# Nanobody substitutions against an Acinetobacter baumannii OsmC family protein

The target is an OsmC family protein from Acinetobacter baumannii.

Target sequence: MVNTAQAQSTSTPYRVTLTDPSGHQWFADEPTDKGGQDTAPNPVQLLLSALGACTTITLEMYANHKGIKIEHVQVDLALNPNGDPEAGQNNIERKITLKGEFTEDQHKRLLCTRQISQNPYPIRVLPS

Starting nanobody (both chains are numbered sequentially): EVQLVESGGGLVQAGGSLRLSCVASGIDIFFFAHAWYRQPPGNERDWVATIEFILLEYADSVKGRFTVSRDNAKNTLYLQMNSLEPEDTATYYCWDFMYDIWGQGTLVTVSS

Predicted structure:
Amino acid sequence: MVNTAQAQSTSTPYRVTLTDPSGHQWFADEPTDKGGQDTAPNPVQLLLSALGACTTITLEMYANHKGIKIEHVQVDLALNPNGDPEAGQNNIERKITLKGEFTEDQHKRLLCTRQISQNPYPIRVLPS
Amino acid sequence: EVQLVESGGGLVQAGGSLRLSCVASGIDIFFFAHAWYRQPPGNERDWVATIEFILLEYADSVKGRFTVSRDNAKNTLYLQMNSLEPEDTATYYCWDFMYDIWGQGTLVTVSS
């Protein structure tokens, strides 16, 4: 299955219609101080939201697979919250908050390698 | 059936480079979290690197020397290892978070 998306301008400056092959529709914009209308997330927020959604869904799928009861998953993300990354790199801070009925070992397994986002990371389009 | 198969290990001199591959079957490698771990002789498995969607994370001991990447068309995860040190000697394992599946491992030996 190939994942594709389409972005199209609208008659409203900086408001962009986003679609996928299944017919889902969502939007992007810019804040008013950047000339947009603040009617939808900006492109950086969409990028961070995609990672947050992936993290949340992966944890829910894993928990369902193992029969672990998760009541709530919250993922907070920030791009370059400490400033000054190396040239061509960006840092994403990811904080995961889990609520549910799980043991210490299950909690560690759910977080696994995810509780540390200390390394500078470039935002890259991975090769297909 | 979900499988992971590592390859590319071998003997290399300190300062050298090596590229490991992990071919996945029965799972879509770009959707979930995957990681490289290593087990030095006589020690426990240590986390090396993770790829999850667009996020790449590395252990402090390998930052700047190791790079994770993937080829979605070949359903393959890579670990590029540069500036190798004798302390990098270990069996390297590819790992899938969702199914908790490990490959058989591939041995890397770095001679001084």
């Amino acid at each position: 299955m190939v994942n594709t998306a389409q972005a199209q301008s609208t008659s409203t400056p900086y408001r962009v219609t986003l679609t996928d092959p299944s017919g889902h529709q969502w939007f992007a914009d810019e804040p008013t101080d950047k000339g947009g209308q603040d009617t939808a997330p900006n492109p950086v927020q969409l990028l961070l939201s995609a990672l947050g959604a992936c993290t949340t869904i992966t944890l829910e799928m894993y928990a369902n697979h193992k029969g672990i009861k998760i009541e709530h998953v919250q993922v907070d993300l920030a791009l370059n919250p400490n400033g000054d990354p190396e040239a061509g790199q960006n840092n994403i801070e990811r904080k995961i908050t889990l609520k549910g009925e799980f043991t210490e070992d299950q909690h560690k397994r759910l977080l696994c390698t995810r509780q540390i986002s200390q390394n500078p990371y470039p935002i890259r389009v991975l090769p297909s | 059936e979900v499988q992971l198969v590592e390859s590319g290990g071998g003997l290399v001199q300190a300062g050298g480079s090596l590229r490991l591959s992990c071919v996945a079957s029965g799972i879509d490698i770009f959707f979930f979290a995957h990681a490289w771990y290593r087990q030095p002789p006589g020690n426990e498995r240590d986390w090396v690197a993770t790829i999850e969607f667009i996020l790449l994370e590395y252990a402090d001991s390998v930052k700047g020397r190791f790079t994770v990447s993937r080829d979605n068309a070949k359903n393959t995860l890579y670990l590029q290892m540069n500036s190798l040190e004798p302390e990098d000697t270990a069996t390297y394992y590819c790992w899938d978070f969702m199914y908790d599946i490990w490959g058989q491992g591939t041995l890397v030996t770095v001679s001084s």

All structures and binding outcomes here come from computation, and none has been measured.

1. The first mutant changes the binder's Glu52 to Trp and Tyr99 to Thr. Glu52 forms salt bridges with the target's Arg94 and Arg114, and Tyr99 rests against its His65. The pair is predicted to weaken binding, so the starting nanobody remains the working design. The mutant cannot be placed reliably. Losing an acid between two arginines is a plausible cost, but the substitutions' effects cannot be separated.

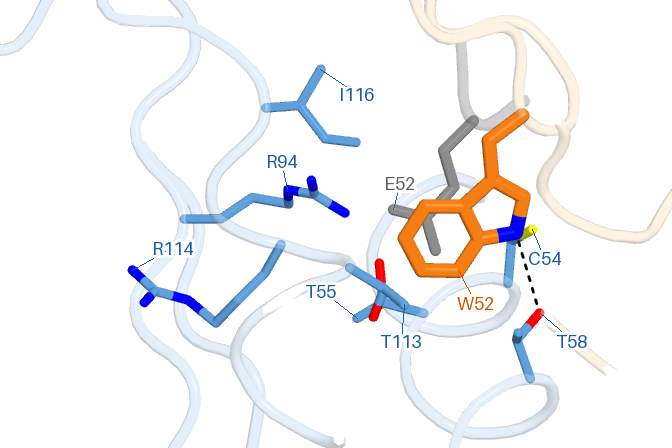
Glu52 to Trp near the target's Arg94 and Arg114, with the old side chain gray, the new one orange and target residues blue. Only one of the repeated predictions is pictured each time, with dashes for its possible hydrogen bonds; the text follows the consensus of the predictions, so the two can differ.

2. Next is Phe53 to Tyr in CDR2, where the ring lies against Ala50, Leu51 and Cys54 of a target helix. The calculation disfavors it. No dependable binding geometry emerges, though this nonpolar patch probably offers an added hydroxyl little room and no good partner.

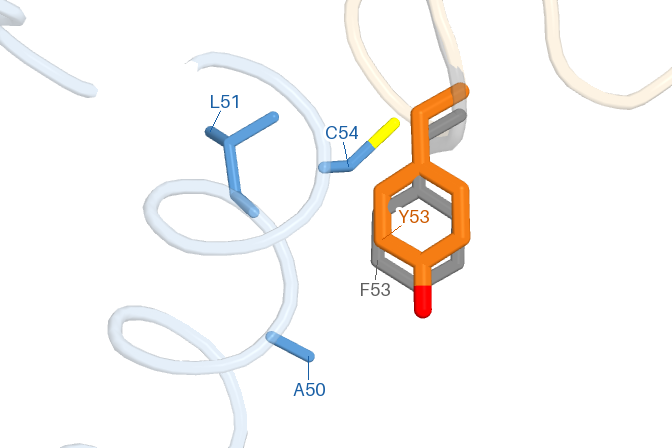
Phe53 to Tyr beside the target's Ala50, Leu51 and Cys54.

3. This mutant combines Glu57 to Asn with Phe97 to Arg. Glu57 touches the target's Tyr121, while Phe97 contacts its Thr58, Tyr62, Arg109 and Arg114 and makes a backbone hydrogen bond to Arg109. Together they are predicted to impair binding, and the pose is uncertain. A positive charge among target arginines is the likelier culprit, though this mutant does not isolate it.

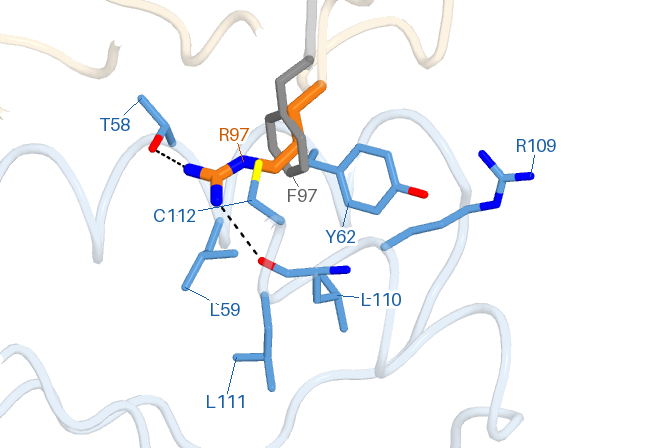
Phe97 to Arg near the target's Thr58, Tyr62 and Arg109.

4. Glu52 to Asp comes with Asp100 to Tyr. The old residues both form salt bridges, Glu52 with the target's Arg94 and Arg114, and Asp100 with its Arg109. Binding is predicted to diminish sharply, with no trustworthy pose to inspect. Position 52 keeps its charge and position 100 does not, which casts tentative suspicion on the tyrosine.

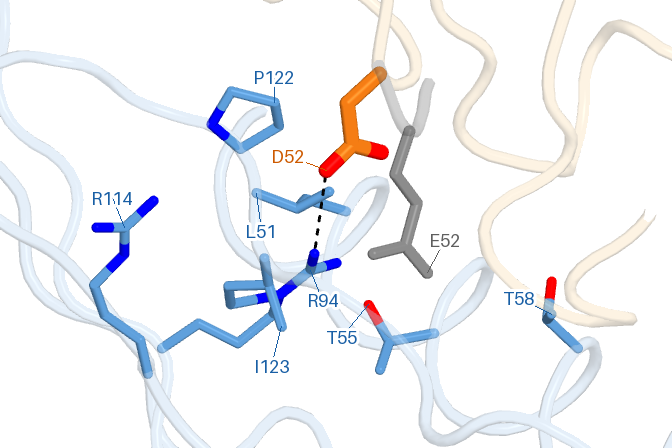
Glu52 to Asp near the target's Arg94 and Arg114.

5. Here the substitutions are Ala33 to Pro and Met98 to Val. Ala33 only grazes the target's Arg114, and Met98 lies across its Thr58, Met61 and Tyr62. The pair is predicted to strengthen binding and enters the working design. Pro33 meets Thr58, Val98 keeps Thr58 and Met61, and the binder's Asp100 gains a salt bridge to the target's Lys66, although a few contacts elsewhere lapse. Less flexible residues may help the loops settle against the helix, but neither substitution can take the credit alone.

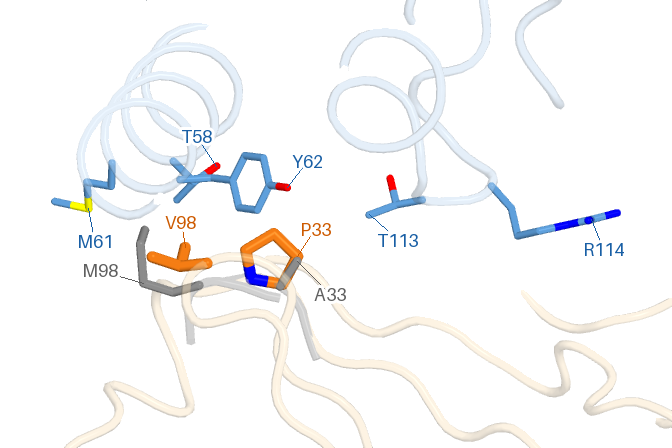
Met98 to Val and Ala33 to Pro near the target's Thr58, Met61, Tyr62 and Arg114.

6. Asp100 to Asn alters a residue that now pairs with both Lys66 and Arg109 of the target. The calculation strongly disfavors it and finds no reliable pose. Asparagine is nearly the same size but neutral, so the charge is probably what matters, consistent with mutant 4.

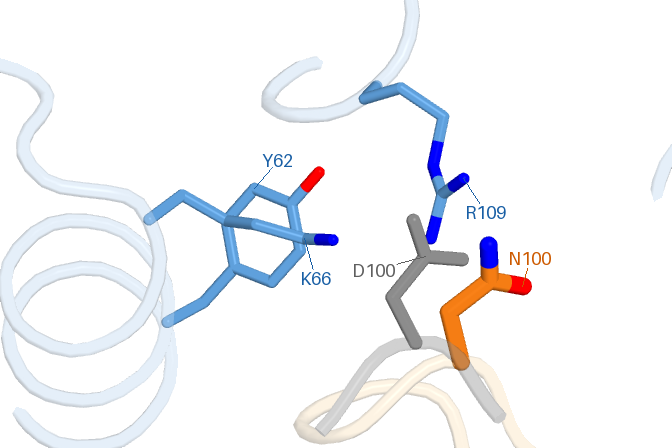
Asp100 to Asn near the target's Tyr62, Lys66 and Arg109.

7. Phe53 to Trp enlarges the ring facing the target's Ala50, Leu51 and Cys54. This is predicted to diminish binding. Tryptophan reaches the same residues, but in CDR3, Trp95 and Val98 lose contacts and Phe97 loses its hydrogen bond to the target's Arg109. The extra bulk may prop the binder slightly out of position.

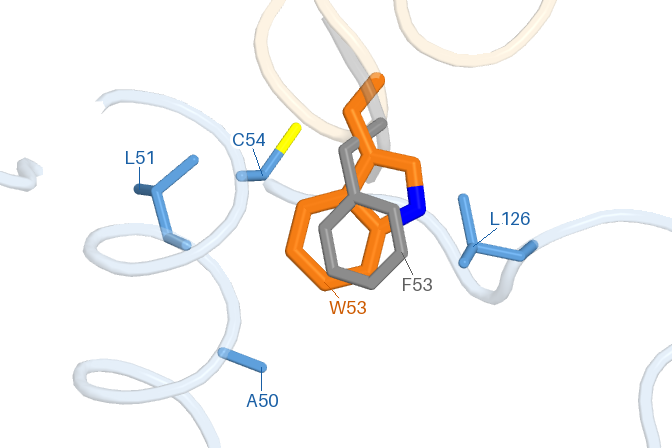
Phe53 to Trp beside the target's Ala50, Leu51, Cys54 and Leu126.

8. Phe31 to His changes a CDR1 residue that, in the working design, covers the target's Cys54, Ile57, Thr58 and Met61. The substitution is predicted to weaken binding. Histidine only brushes the target's Asn3, Cys54 and Thr58, and the binder shifts. A smaller, more polar ring seems a poor match for this largely hydrophobic helix face.

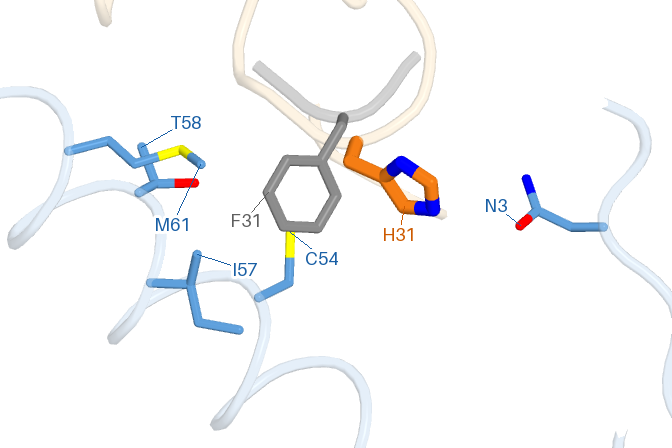
Phe31 to His near the target's Cys54, Ile57, Thr58 and Met61.

9. Phe97 to Trp acts where the ring now touches the target's Leu59, Tyr62, Arg109 and Cys112. It is favored by the calculation and carried forward. Tryptophan keeps Leu59, Tyr62 and the backbone hydrogen bond to Arg109, reaches Leu110 and Arg114, and adds a hydrogen bond to the backbone of Cys112. The indole likely fills the site better while supplying an NH donor that phenylalanine lacks.

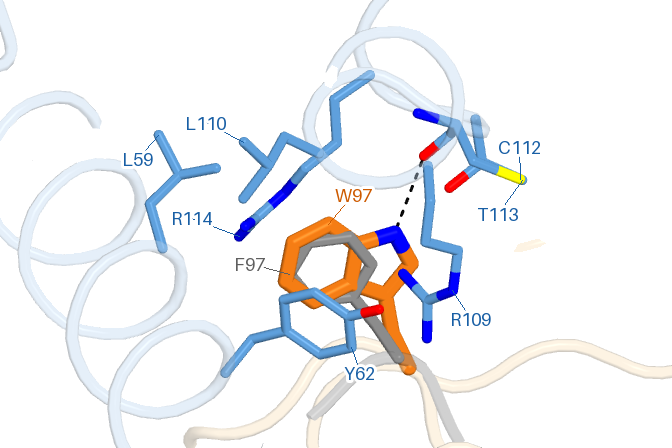
Phe97 to Trp among the target's Leu59, Tyr62, Arg109, Leu110, Cys112 and Arg114.

10. Glu52 to Asp returns on its own, shortening the acid that bridges the target's Arg94 and Arg114. It is predicted to boost binding and joins the working design. Both salt bridges persist, so the contacts do not explain the gain, though a shorter chain may cost less to immobilize. This further implicates Asp100 to Tyr in mutant 4, albeit on a different background.

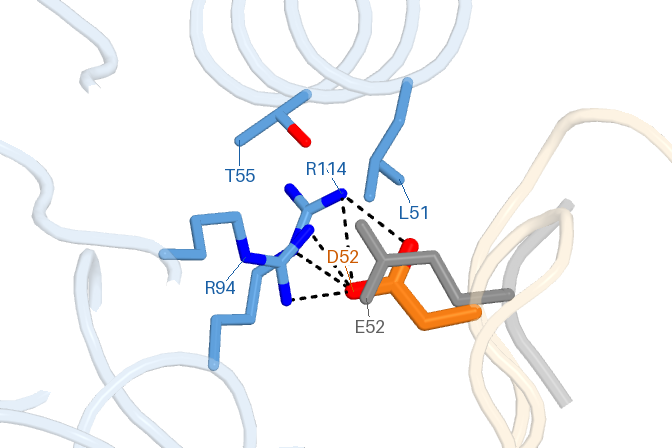
Glu52 to Asp near the target's Leu51, Thr55, Arg94 and Arg114.

11. Glu57 to Asn is also tried alone, at a residue now just skimming the target's Thr113. Predicted binding is essentially unchanged, and the working design keeps Glu57. Asparagine settles against the target's Ile116. The charge here appears to contribute little, which points toward Arg97 as the trouble in mutant 3.

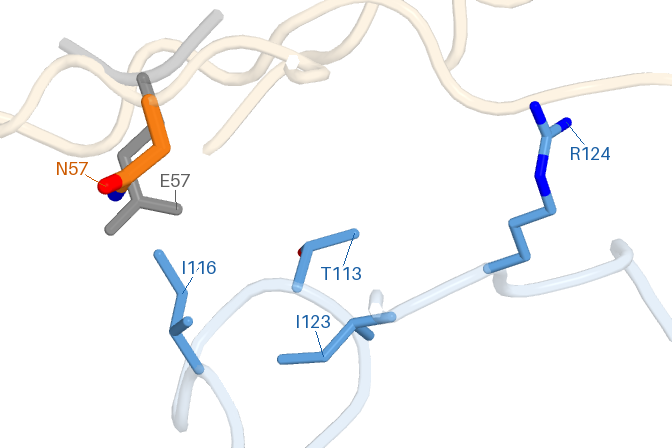
Glu57 to Asn near the target's Thr113 and Ile116.

12. With Phe53 to Leu, an aliphatic chain replaces the ring over the target's Ala50, Leu51 and Cys54. The mutant is predicted to impair binding. Leucine holds Leu51 and Cys54 but misses Ala50, and a new contact between the binder's Tyr58 and the target's Tyr121 does not compensate. Hydrophobicity alone is apparently not enough.

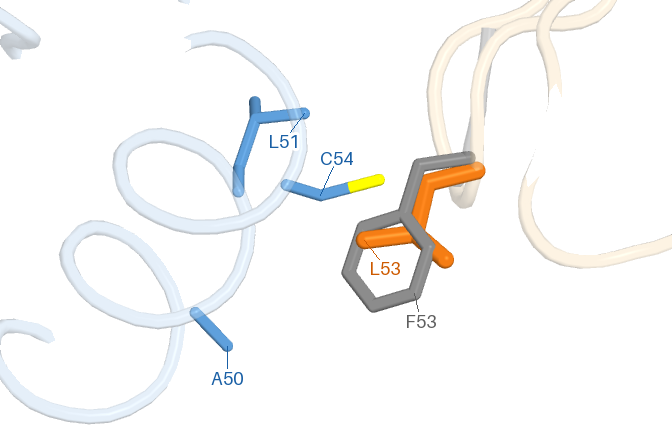
Phe53 to Leu beside the target's Ala50, Leu51 and Cys54.

13. Phe31 to Gly removes the side chain lying on the target's Cys54, Ile57, Thr58 and Met61. Binding is predicted to weaken greatly. Glycine scarcely reaches Cys54 and Thr58, the binder moves, and its Tyr99 loses a backbone hydrogen bond to the target's His65. The ring probably both buries surface and helps set the binder's orientation.

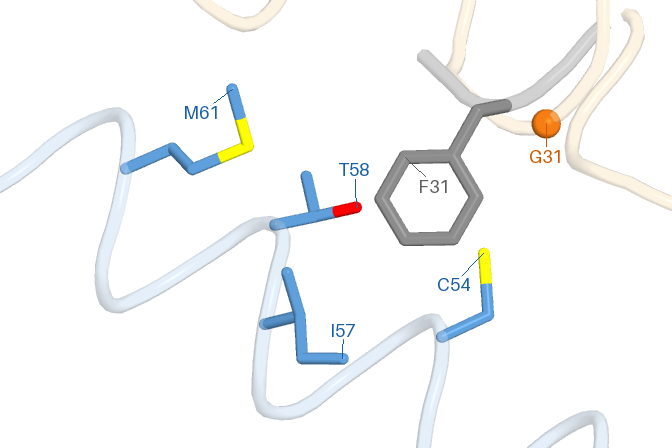
Phe31 to Gly near the target's Cys54, Ile57, Thr58 and Met61.

14. Phe31 to Ser puts a small polar group on that same four-residue patch. This is heavily disfavored by the calculation. Serine makes only glancing contact with the target's Cys54 and Thr58, and the binder's Trp97 loses its hydrogen bond to Cys112. Since histidine costs less than glycine or serine, ring-sized bulk seems to count here.

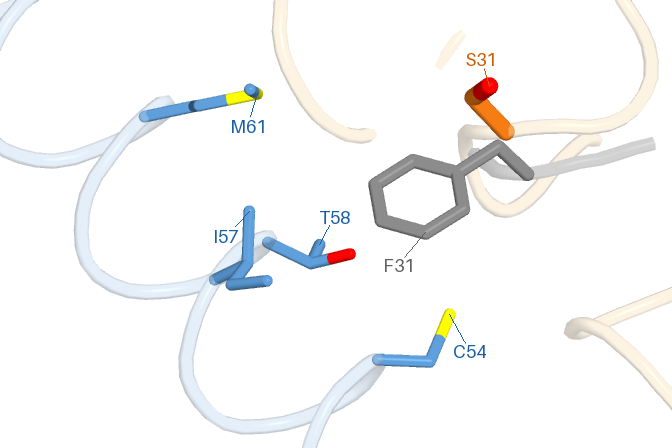
Phe31 to Ser near the target's Cys54, Ile57, Thr58 and Met61.

15. Trp97 to Arg replaces the residue that contacts the target's Leu59, Tyr62, Leu110 and Arg114 and hydrogen bonds with Arg109 and Cys112. It is predicted to impair binding severely. Arginine keeps Tyr62 and Leu110 and bonds to the backbone of Arg109 and Leu110. However, the salt bridges from the binder's Asp52 to Arg114 and Asp100 to Arg109 disappear, suggesting that the new positive charge disturbs the neighboring target arginines.

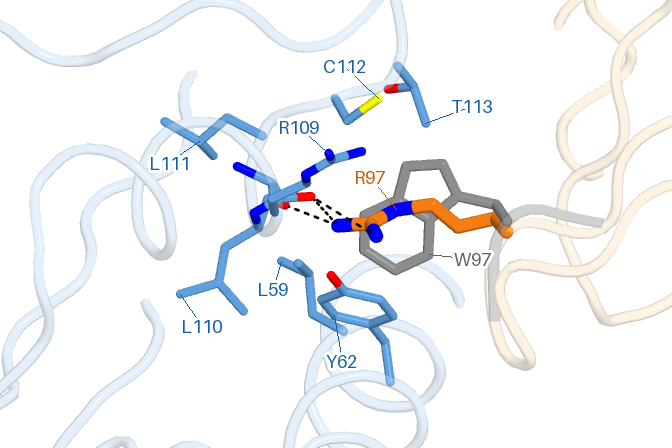
Trp97 to Arg among the target's Leu59, Tyr62, Arg109 and Leu110.

16. Trp97 to Ala trims the side chain nestled among the target's Leu59, Tyr62, Leu110 and Arg114 to a methyl. The calculation disfavors this mutant. Alanine touches only the target's Thr113, and both hydrogen bonds are gone. The salt bridges survive, which may be why emptying the site costs less than filling it with arginine.

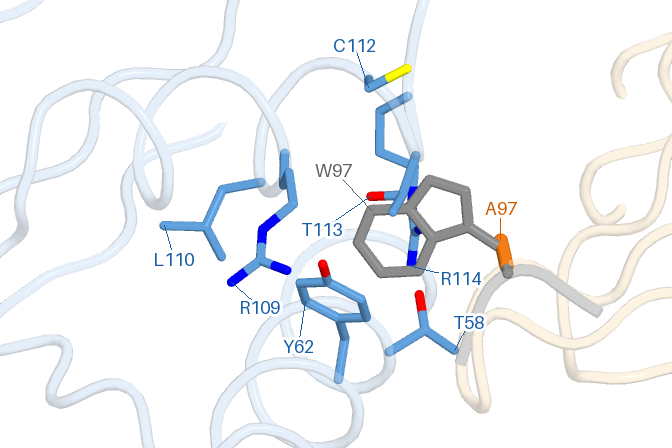
Trp97 to Ala near the target's Tyr62, Leu110, Thr113 and Arg114.

17. Phe53 to Ile again changes the contact with the target's Ala50, Leu51 and Cys54. Predicted binding diminishes markedly. Like leucine, isoleucine retains Leu51 and Cys54 and loses Ala50. That does not account for its larger penalty, although branching next to the backbone may fit poorly.

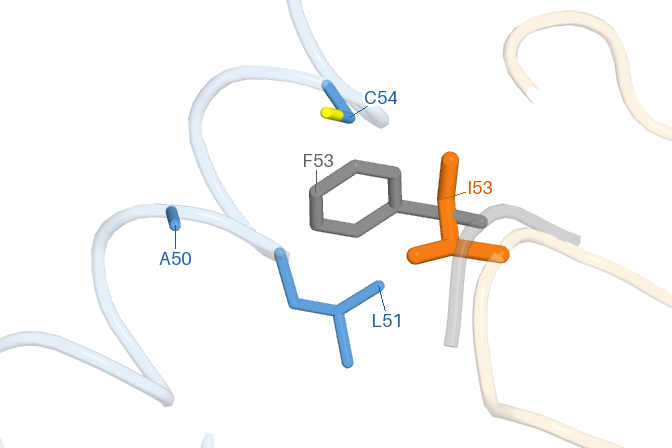
Phe53 to Ile beside the target's Ala50, Leu51 and Cys54.

18. Val98 to Ile adds one carbon to a side chain seated on the target's Thr58 and Met61. It is predicted to weaken binding substantially. Isoleucine trades Met61 for Tyr62 and the pose changes, parting the binder's Trp97 from Leu59 and Asp100 from its close contact with Lys66, and breaking the Tyr99 hydrogen bond to His65. There seems to be little room for a larger branched residue.

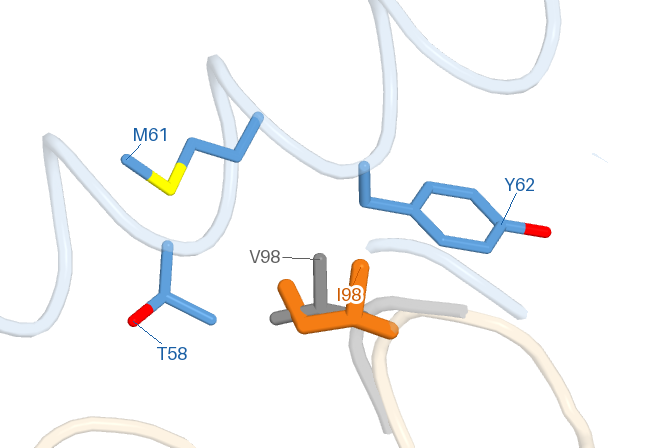
Val98 to Ile near the target's Thr58, Met61 and Tyr62.

19. Phe30 to Asp is paired with Glu57 to Asn. Phe30 has no consistent target contact, and Glu57 lightly touches the target's Thr113. The combination is strongly disfavored by the calculation. Asp30 grazes the target's Asn3 and Asn57 bonds to the backbone of its Ile116, but the binder shifts, losing the Asp52 salt bridge to Arg114 and the Trp97 hydrogen bond to Cys112. Asn57 alone is neutral, so Asp30 or the combination is the likely cause. Phe30 may support the shape of CDR1.

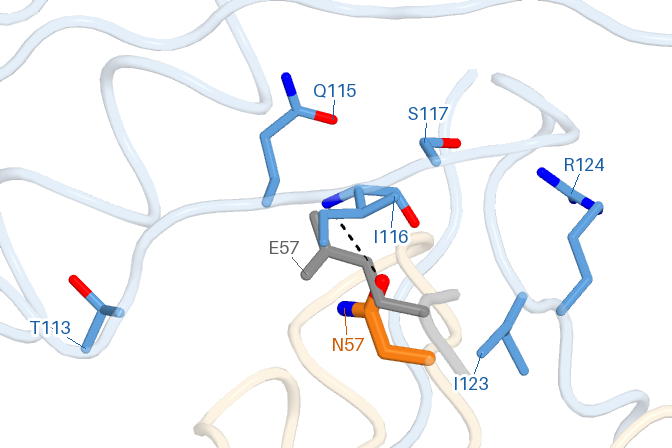
Glu57 to Asn near the target's Thr113, Ile116 and Ser117.

The best design overall is mutant 10, carrying Ala33 to Pro, Glu52 to Asp, Phe97 to Trp and Met98 to Val. It is predicted to bind far more strongly than the starting nanobody, with moderate confidence in the modelled interface.

Final sequence: EVQLVESGGGLVQAGGSLRLSCVASGIDIFFFPHAWYRQPPGNERDWVATIDFILLEYADSVKGRFTVSRDNAKNTLYLQMNSLEPEDTATYYCWDWVYDIWGQGTLVTVSS

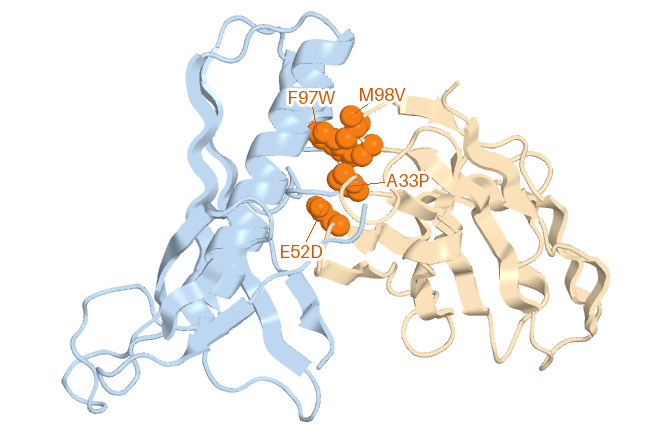
The final complex, with the target pale blue, the binder pale orange and side chains that differ from the start as orange spheres.

For this target, the predictions favor three aromatic anchors on the binder. Phe31 covers the target's Cys54, Ile57, Thr58 and Met61, where smaller or more polar residues fare worse. Phe53 suits the target's Ala50, Leu51 and Cys54 better than any larger ring or aliphatic chain tried. Trp97 fills the space by the target's Leu59, Tyr62 and Leu110 and hydrogen bonds to the backbone of Cys112.

They also favor two acids, Asp52 facing the target's Arg94 and Arg114, and Asp100 facing its Lys66 and Arg109. The binder's compact Pro33 and Val98 are favored as a pair against the target's Thr58, while binder position 57 accepts either Glu or Asn. The calculations argue against neutralizing Asp100, putting a positive charge or a tiny residue at 97, enlarging Val98 to Ile and, less certainly, replacing Phe30 with an acid.